The starting design is an 89-residue helical minibinder set against an SRPBCC domain-containing protein from Planctomycetia.

Target: MVSGTKPQNSFETSVIERVVEIDAPIEFAFAAILDQLGRDCEMPGGKAFPMHLETWPGGRWFRDLGDNTGHLWGHVQVIKPPTLIEITGPLMMSYAAINHLSYRLSKEGMASKLIFRHQAAGLLNTEHLDGLSLGWEYWIDRVRKLATVKAKDAS

Starting design: SKSLVEQKVEKYAKKVENEADMEALEIMKKKAPLKYQIGEDVTMLIISFEVDDRLKKMGLSEEEREKTLKKLNKILDELEEEIKKEEKK

Predicted structure:
């Protein structure tokens, strides 16, 4: 039954970075990041894909599938509300790889600037990385939308 | 025997009504084998990201893409229910 993926035989690294503007104050942008990483995580088309995020240093970021089953995506390495959250861990990579995610926010007037970065290292799989890269793009766009909604709801 | 993801590929094929649905089917067929390394739910997550990207590149609006993605998501709802039933055996 195993087919369609190539074994990974060499050490590789990968970096994905996106810089986006969020039309919302930084506190709403940061809250939106936490919500998208956790309870409000969705797949394209609006289907929930809930994750659990414990928002403190060493907190877990994981999928709970019930009956002691699930995936540990990582741990919070740094959290400095409202400007920074960093997560390190395997993400969905069930093989020898390590990852670092960084969500860094700065104020730009009444708006915010997000610098998102994903660094990966290890026995990487191109098909998994290509799909995840598209996933980051989708989820970052959701952060922008969630932040705007939060700001409107508060006004 | 067929995995749950492969069974859902076949079920989705019966719901194809247009070119966007057909593109999603092709992606599902290509990516179903990933389940052996990352699990079935994450495999469907990856499929959904790639379907959305492909439909964007075809020029479809967000609303047009949602029609196809919602068909896929209904299949995923059924997959999750079947996983729950198997875990209770």
């Amino acid at each position: 039954m195993v087919s369609g993926t190539k074994p990974q035989n060499s050490f590789e690294t990968s970096v994905i970075e996106r810089v986006v503007e969020i039309d919302a104050p930084i506190e709403f942008a940061f809250a939106a990041i936490l919500d998208q990483l956790g309870r409000d995580c969705e797949m394209p088309g609006g289907k929930a894909f809930p994750m659990h995020l414990e928002t403190w240093p060493g907190g877990r970021w994981f999928r709970d599938l019930g009956d002691n089953t699930g995936h540990l995506w990582g741990h919070v390495q740094v959290i400095k509300p409202p400007t920074l959250i960093e997560i390190t861990g395997p993400l969905m990579m069930s093989y020898a790889a390590i990852n670092h995610l960084s969500y860094r926010l700065s104020k730009e007037g009444m708006a915010s600037k997000l610098i998102f970065r994903h660094q990966a290292a290890g026995l990487l799989n191109t098909e998994h990385l290509d799909g995840l890269s598209l996933g980051w793009e989708y989820w970052i766009d959701r952060v922008r939308k969630l932040a705007t909604v939060k700001a409107k709801d508060a006004s | 025997s067929k995995s749950l993801v492969e069974q859902k590929v076949e079920k989705y094929a019966k719901k194809v009504e247009n070119e966007a649905d057909m593109e999603a089917l092709e992606i599902m067929k290509k990516k179903a084998p990933l389940k052996y390394q990352i699990g079935e739910d994450v495999t469907m997550l990856i499929i959904s990201f790639e379907v959305d990207d492909r439909l964007k590149k075809m020029g479809l609006s967000e609303e047009e893409r949602e029609k196809t993605l919602k068909k896929l998501n209904k299949i995923l709802d059924e997959l999750e229910e079947e996983i729950k039933k198997e875990e209770k055996k």

The binder's third helix lies across a largely hydrophobic patch, with Leu45 against the target's Met43, Phe49 and Trp139. Nearby, binder Asp41 forms a salt bridge with target Arg63. The second helix reaches the target's Asn125 and His128, while the fourth follows the target loop from Met43 to Lys47. All structures here are modeled, so every effect on binding is a prediction. Each variant mutates the template, the best binder so far.

## Variant 1

Problem: Do Y36L, M44N, L45Y and L69W make the binder less effective?

Solution: Yes, far less effective, by prediction. Binder Tyr45 leaves the target's Met43 and Phe49 for Trp73, Met92, Leu132 and Gly135, keeping Trp139. The other mutated positions keep much the same contacts, but binder Glu80 loses its salt bridge to target Lys47. The bulky polar ring may fit poorly, though four mutations share the result.

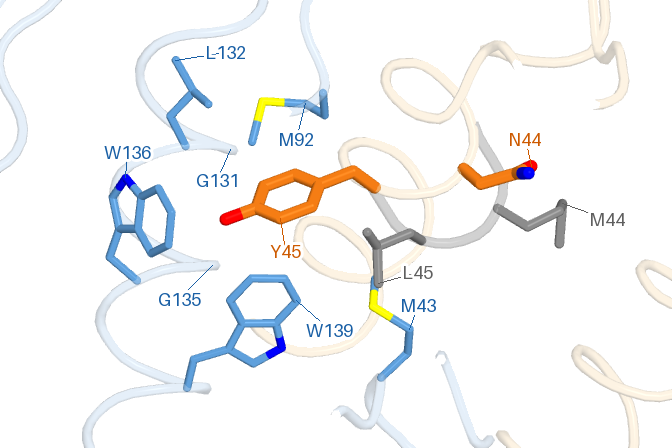
L45Y and M44N near target Met43, Met92 and Trp139, with old side chains gray, new ones orange and target residues blue. Only one of the repeated predictions is pictured each time, with dashes for its possible hydrogen bonds; the text goes by what most predictions agree on, which may be fewer bonds.

## Variant 2

Problem: What happens to binding when the binder carries L76R and D77E?

Solution: It probably deteriorates. In the fourth helix, Glu77 preserves the salt bridge to target Lys47, but Arg76 brings a positive charge close to target Arg63. Binder Asp41 and Glu80 both lose their salt bridges, suggesting that the new charge unsettles this basic region.

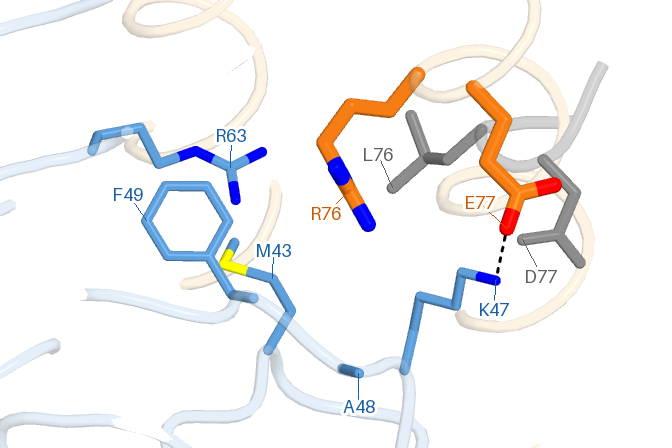
L76R and D77E beside target Met43, Lys47 and Arg63.

## Variant 3

Problem: Are I38T, L69M and L76Q a gain, a loss or a wash?

Solution: A predicted wash. Thr38, in a binder loop, gives up isoleucine's contact with target His128, which binder Tyr36 picks up. Met69 covers the target's Pro44 and Gly45 as leucine does, and uncharged Gln76 keeps target Lys47 while releasing Met43. These positions appear to allow some latitude.

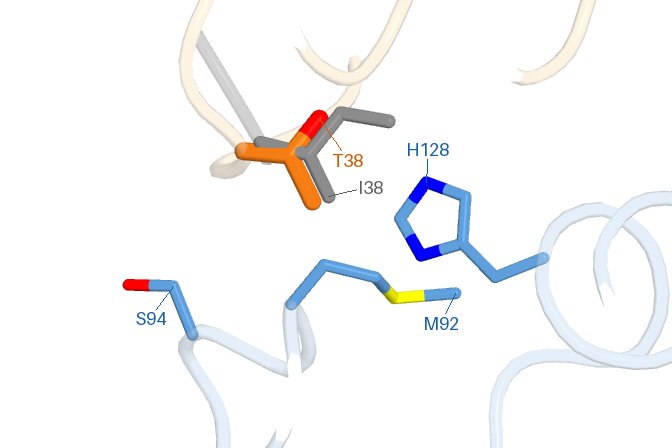
I38T with target Met92, Ser94 and His128.

## Variant 4

Problem: Do K35L, D41K and L69F weaken the binder's hold?

Solution: Yes, it is predicted to be much weaker. The variant has no reliable placement on the target, so its contacts cannot be read. In the template, Lys35 has no lasting contact, Leu69 rests on target Pro44 and Gly45, and Asp41 pairs with target Arg63. Reversing that last charge is a plausible cause.

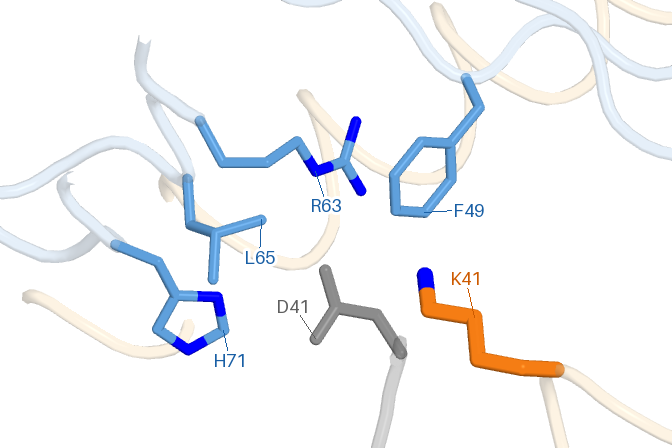
D41K laid onto the template's pose, near target Phe49, Arg63 and His71.

## Variant 5

Problem: How does binding respond to A24V, V42E, L45M and D52L?

Solution: It probably improves, and this variant becomes the template. Along the third helix, Glu42 retains valine's contact with target Met92 and adds a hydrogen bond to His71. Flexible Met45 keeps leucine's partners and also reaches target Trp73 and Met92. Leu52 adds target Tyr138 to the existing Pro44 contact, and a nonpolar side chain plausibly suits those rings better than aspartate. Val24 stays off the interface.

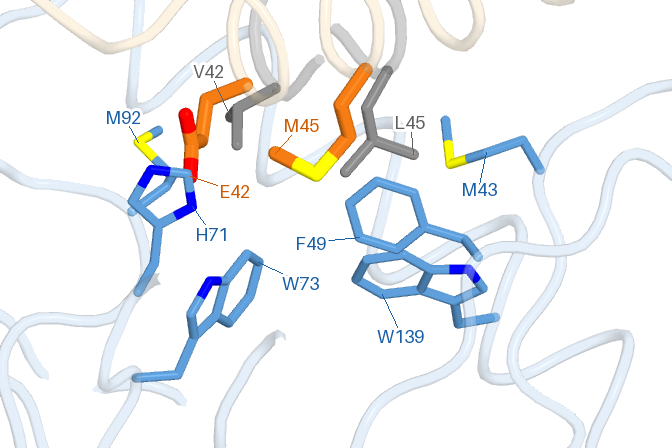
L45M and V42E among target Met43, His71, Trp73 and Met92.

## Variant 6

Problem: Gain, loss or wash for Q37H, M45L and E50F?

Solution: A computed gain, so all three carry forward. Binder Glu50 only grazes target Leu134, whereas Phe50 lies across Asp130, Gly131 and Leu134, probably burying more of that helix. His37 trades a hydrogen bond to target Asn125 for a backbone one with Ser94 and packing against Tyr95. Leucine returns at binder position 45, keeping all of methionine's partners except target Met92.

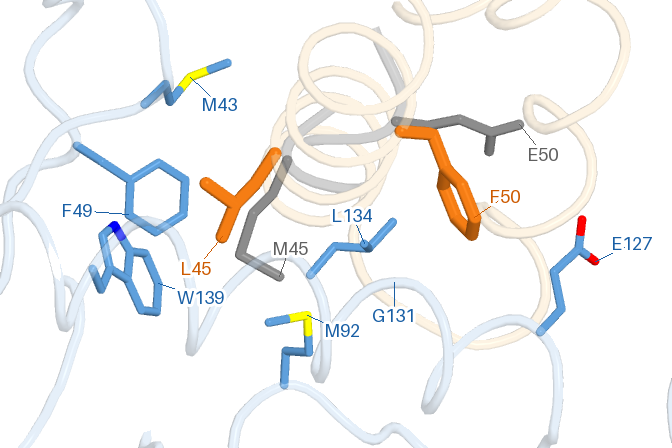
M45L and E50F with target Met43, Gly131, Leu134 and Trp139.

## Variant 7

Problem: Is the binder less effective with E42D, N73S and E80W?

Solution: Yes, the expected loss is large. Binder Asp42 still hydrogen-bonds to target His71, but the shorter Ser73 loses asparagine's bond to the backbone of target Pro44. Trp80 spreads over the target's Met43, Lys47, Phe49 and Pro50 at the cost of a salt bridge to Lys47. The extra packing apparently cannot replace the polar links to this loop.

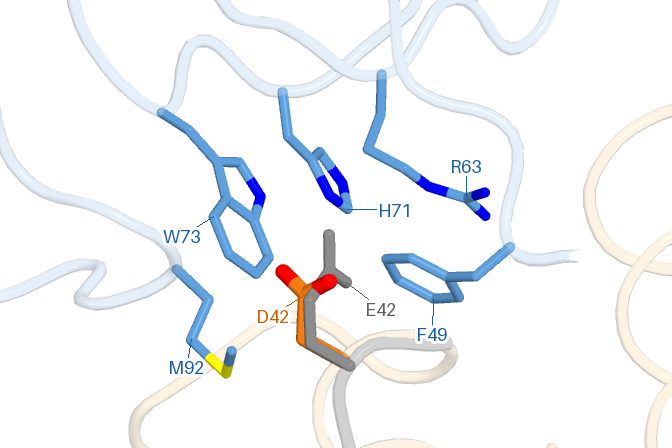
E42D near target His71, Trp73 and Met92.

## Variant 8

Problem: What do H37Q, I46V, L52V and L69V do to binding?

Solution: Binding probably stays level. Binder Gln37 keeps the contacts with target Ser94 and Tyr95 and regains the hydrogen bond to Asn125. The smaller valines all reach less: Val46 only brushes the target, Val52 loses target Tyr138, and Val69 loses target Gly45. Either that packing is dispensable or the added bond offsets its loss.

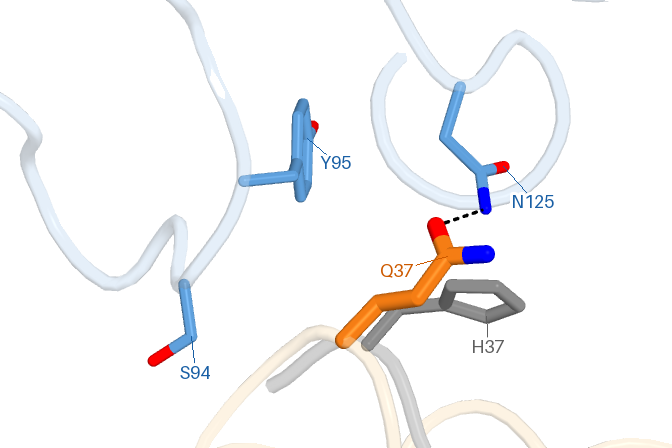
H37Q beside target Ser94, Tyr95 and Asn125.

## Variant 9

Problem: Do E42P and E80D come out as a gain, a loss or a wash?

Solution: A wash, as modeled. Binder Pro42 packs against target His71 and Met92 without glutamate's hydrogen bond, and proline is often tolerated near the start of a helix. Asp80 falls short of a salt bridge to target Lys47, and binder His37 leaves target Ser94 and Tyr95. None of these links seems essential.

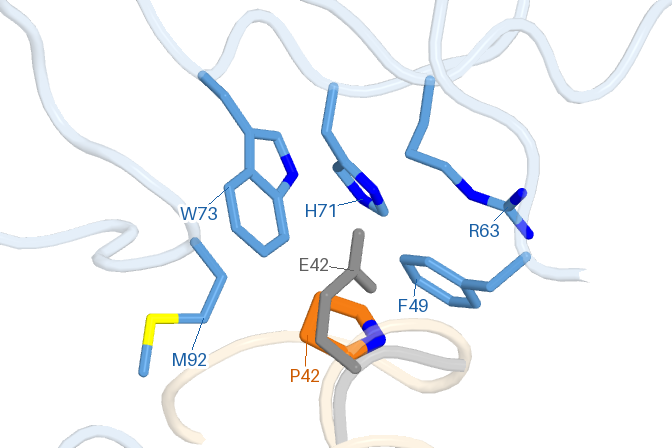
E42P with target His71, Trp73 and Met92.

## Variant 10

Problem: Do Y12F and K31Y render the binder less effective?

Solution: No, it is predicted to be more effective and becomes the template. Position 12, in the first helix, has no lasting target contact before or after. In the second helix, Tyr31 packs against target Glu127 but gives up lysine's salt bridge to it. Binder Glu42 also gains contact with target Trp73. These small shifts do not clearly explain the improvement.

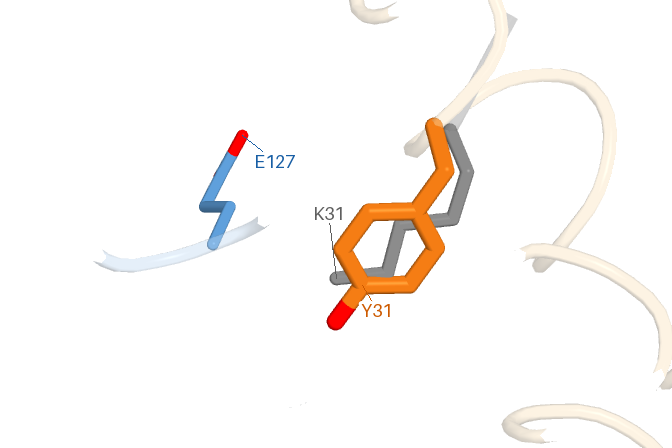
K31Y next to target Glu127.

## Variant 11

Problem: What happens when the binder carries I38L, G39F, D41E and L45R?

Solution: Binding probably deteriorates sharply. Binder Arg45 abandons the target's Met43, Phe49 and Trp139 and sits near the like charge of Lys47. Glu41 loses target Arg63, which pairs with binder Glu42 instead. Leu38 slips off target Met92 and His128, while Phe39 finds new packing around Leu65 and His71. Putting a charge at the hydrophobic center is likely costly.

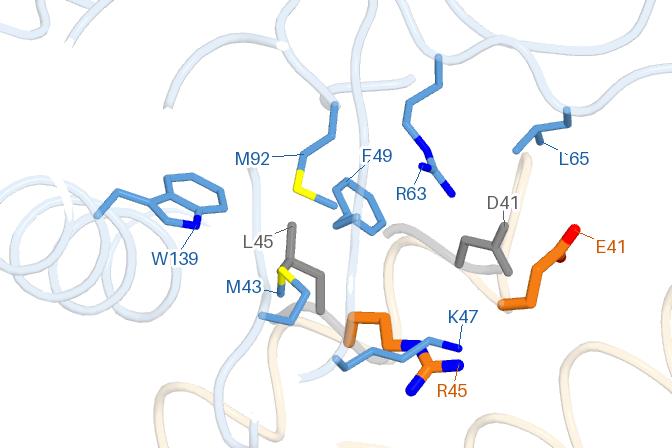
L45R and D41E among target Met43, Lys47, Phe49 and Arg63.

## Variant 12

Problem: Gain, loss or wash for I38A, F49I and E80K?

Solution: A large predicted loss. The binder's Phe49 spans the target's Pro44, Leu134, Gly135, Tyr138 and Trp139, but Ile49 misses both aromatic residues. Ala38 moves from target Met92 and His128 to His71, and Lys80 cannot pair with target Lys47. Lost ring packing and the reversed charge may both contribute.

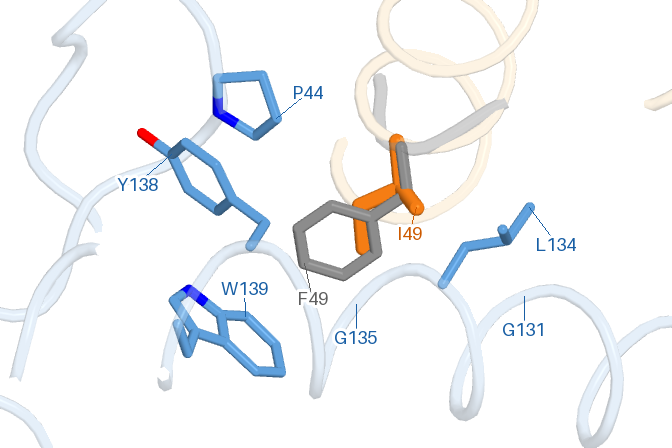
F49I with target Pro44, Leu134, Tyr138 and Trp139.

## Variant 13

Problem: Do L34E, I38D and L45W make the binder less effective?

Solution: Yes, less effective in the model. Binder Glu34 and Asp38 both lose the hydrophobic packing against target His128. Trp45 keeps leucine's partners and adds the target's Cys41, Trp73 and Met92, but binder Glu42 loses its hydrogen bond to target His71. The large ring may displace its neighbors, or the acids may be responsible.

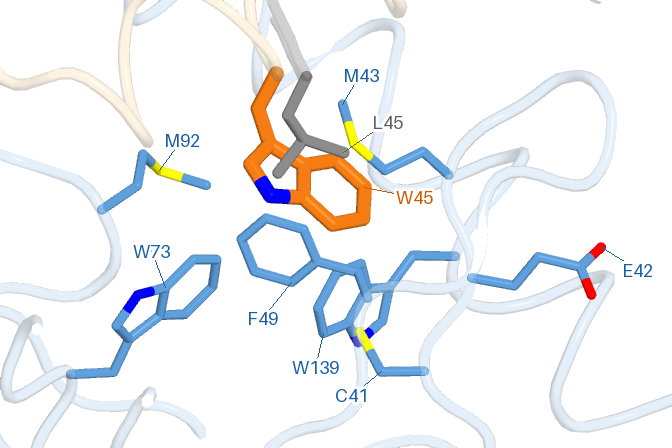
L45W among target Met43, Phe49, Trp73 and Trp139.

## Variant 14

Problem: How does binding change with G39Y and M44V?

Solution: It probably deteriorates. Where binder Gly39 hardly meets the target, Tyr39 packs against Leu65, Gly70 and His71 and hydrogen-bonds to the Gly70 backbone. Val44 sits more firmly on target Met43. However, binder His37 leaves target Ser94 and Tyr95, and Ile38 leaves Met92. The binder's loop may need glycine's small size or flexibility.

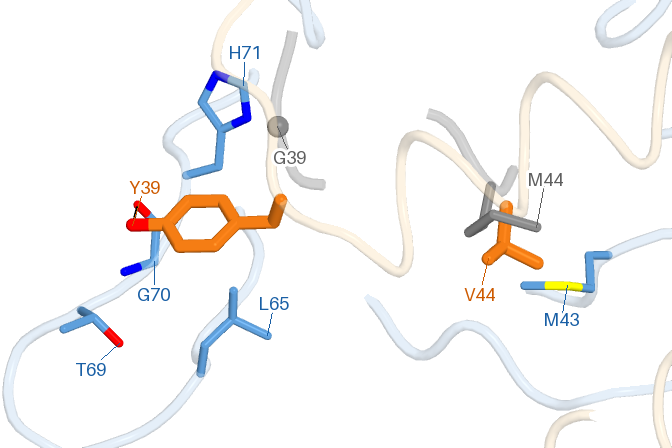
G39Y and M44V near target Met43, Leu65, Gly70 and His71.

## Variant 15

Problem: Are D41P, L45I, L52F and E66D a gain, a loss or a wash?

Solution: A computed loss. Binder Pro41 forfeits the salt bridge to target Arg63, and Ile45 exchanges target Trp139 for Met92. Phe52 touches the same residues as leucine, while Asp66 drops a faint contact with target Gly45. The missing charge pair and the altered central packing are the likeliest causes.

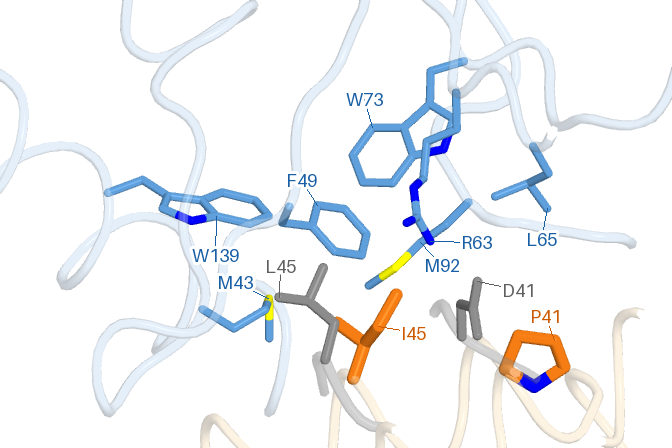
L45I and D41P with target Arg63, Met92 and Trp139.

## Variant 16

Problem: Do I38M, D41S and D77K weaken binding?

Solution: Yes, greatly, according to the prediction. Binder Met38 preserves the packing on target Met92 and His128, but Ser41 only skims target Arg63 and Lys77 scarcely reaches target Lys47. With two salt bridges gone and a positive charge added, the binder probably complements this basic region poorly.

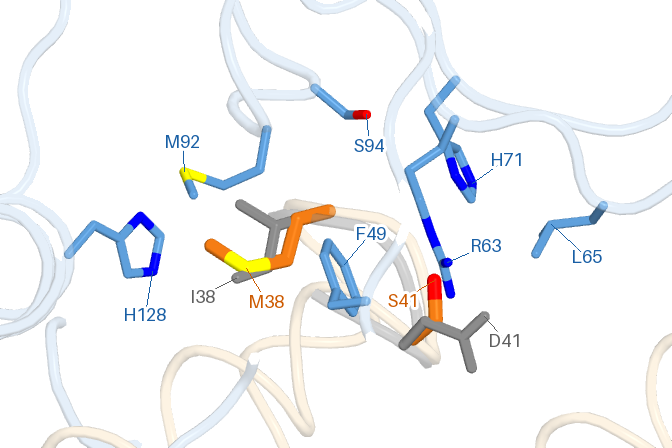
I38M and D41S near target Arg63, Met92 and His128.

## Variant 17

Problem: What happens to binding with E42Y, I46L, K70N and D77N?

Solution: It probably deteriorates. Binder Tyr42 adds a hydrogen bond to target Trp73, but Leu46 loses target Leu132. Asn70 lacks lysine's bond to the backbone of target Gly45, and Asn77 reduces the salt bridge with target Lys47 to a hydrogen bond. Several small losses may outweigh the one addition.

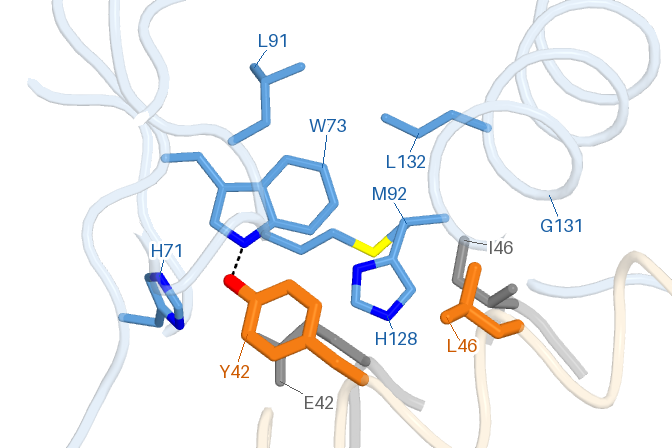
E42Y and I46L among target His71, Trp73, Met92 and Leu132.

## The resulting design

The best design is variant 10, which carries Y12F, A24V, K31Y, Q37H, V42E, E50F and D52L. It is predicted to bind far better than the starting design, with a confidently modeled interface.

Final design: SKSLVEQKVEKFAKKVENEADMEVLEIMKKYAPLKYHIGEDETMLIISFFVLDRLKKMGLSEEEREKTLKKLNKILDELEEEIKKEEKK

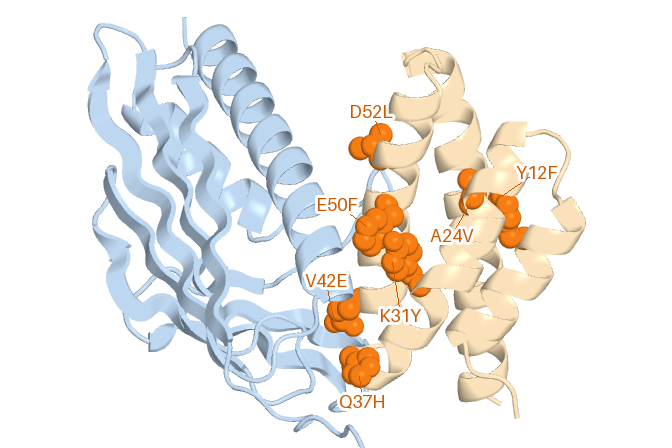
The final complex, with the target pale blue, the binder pale orange and side chains that differ from the start as orange spheres.

## What this target wants

The predictions favor a hydrophobic third helix flanked by acids, although mutations always come in groups, so each position's role is inferred. Binder position 45 suits leucine or methionine against target Met43, Phe49 and Trp139. Binder Phe49 reaches the target's Tyr138 and Trp139, and Phe50 and Leu52 extend this surface in improved variants.

Binder Asp41 and Asp77 should stay paired with target Arg63 and Lys47, since every variant replacing either is predicted to bind worse. Binder Asn73 is worth keeping for its backbone hydrogen bond, as are an acid at position 80 and glycine at 39. Positions 37, 42 and 69 allow more variety.

The predictions disfavor positive charges at binder positions 41, 45, 76, 77 and 80, aromatic rings at 39 and 45, and paired acids at 34 and 38. Additional contacts often fail to help when they come at the expense of existing ones.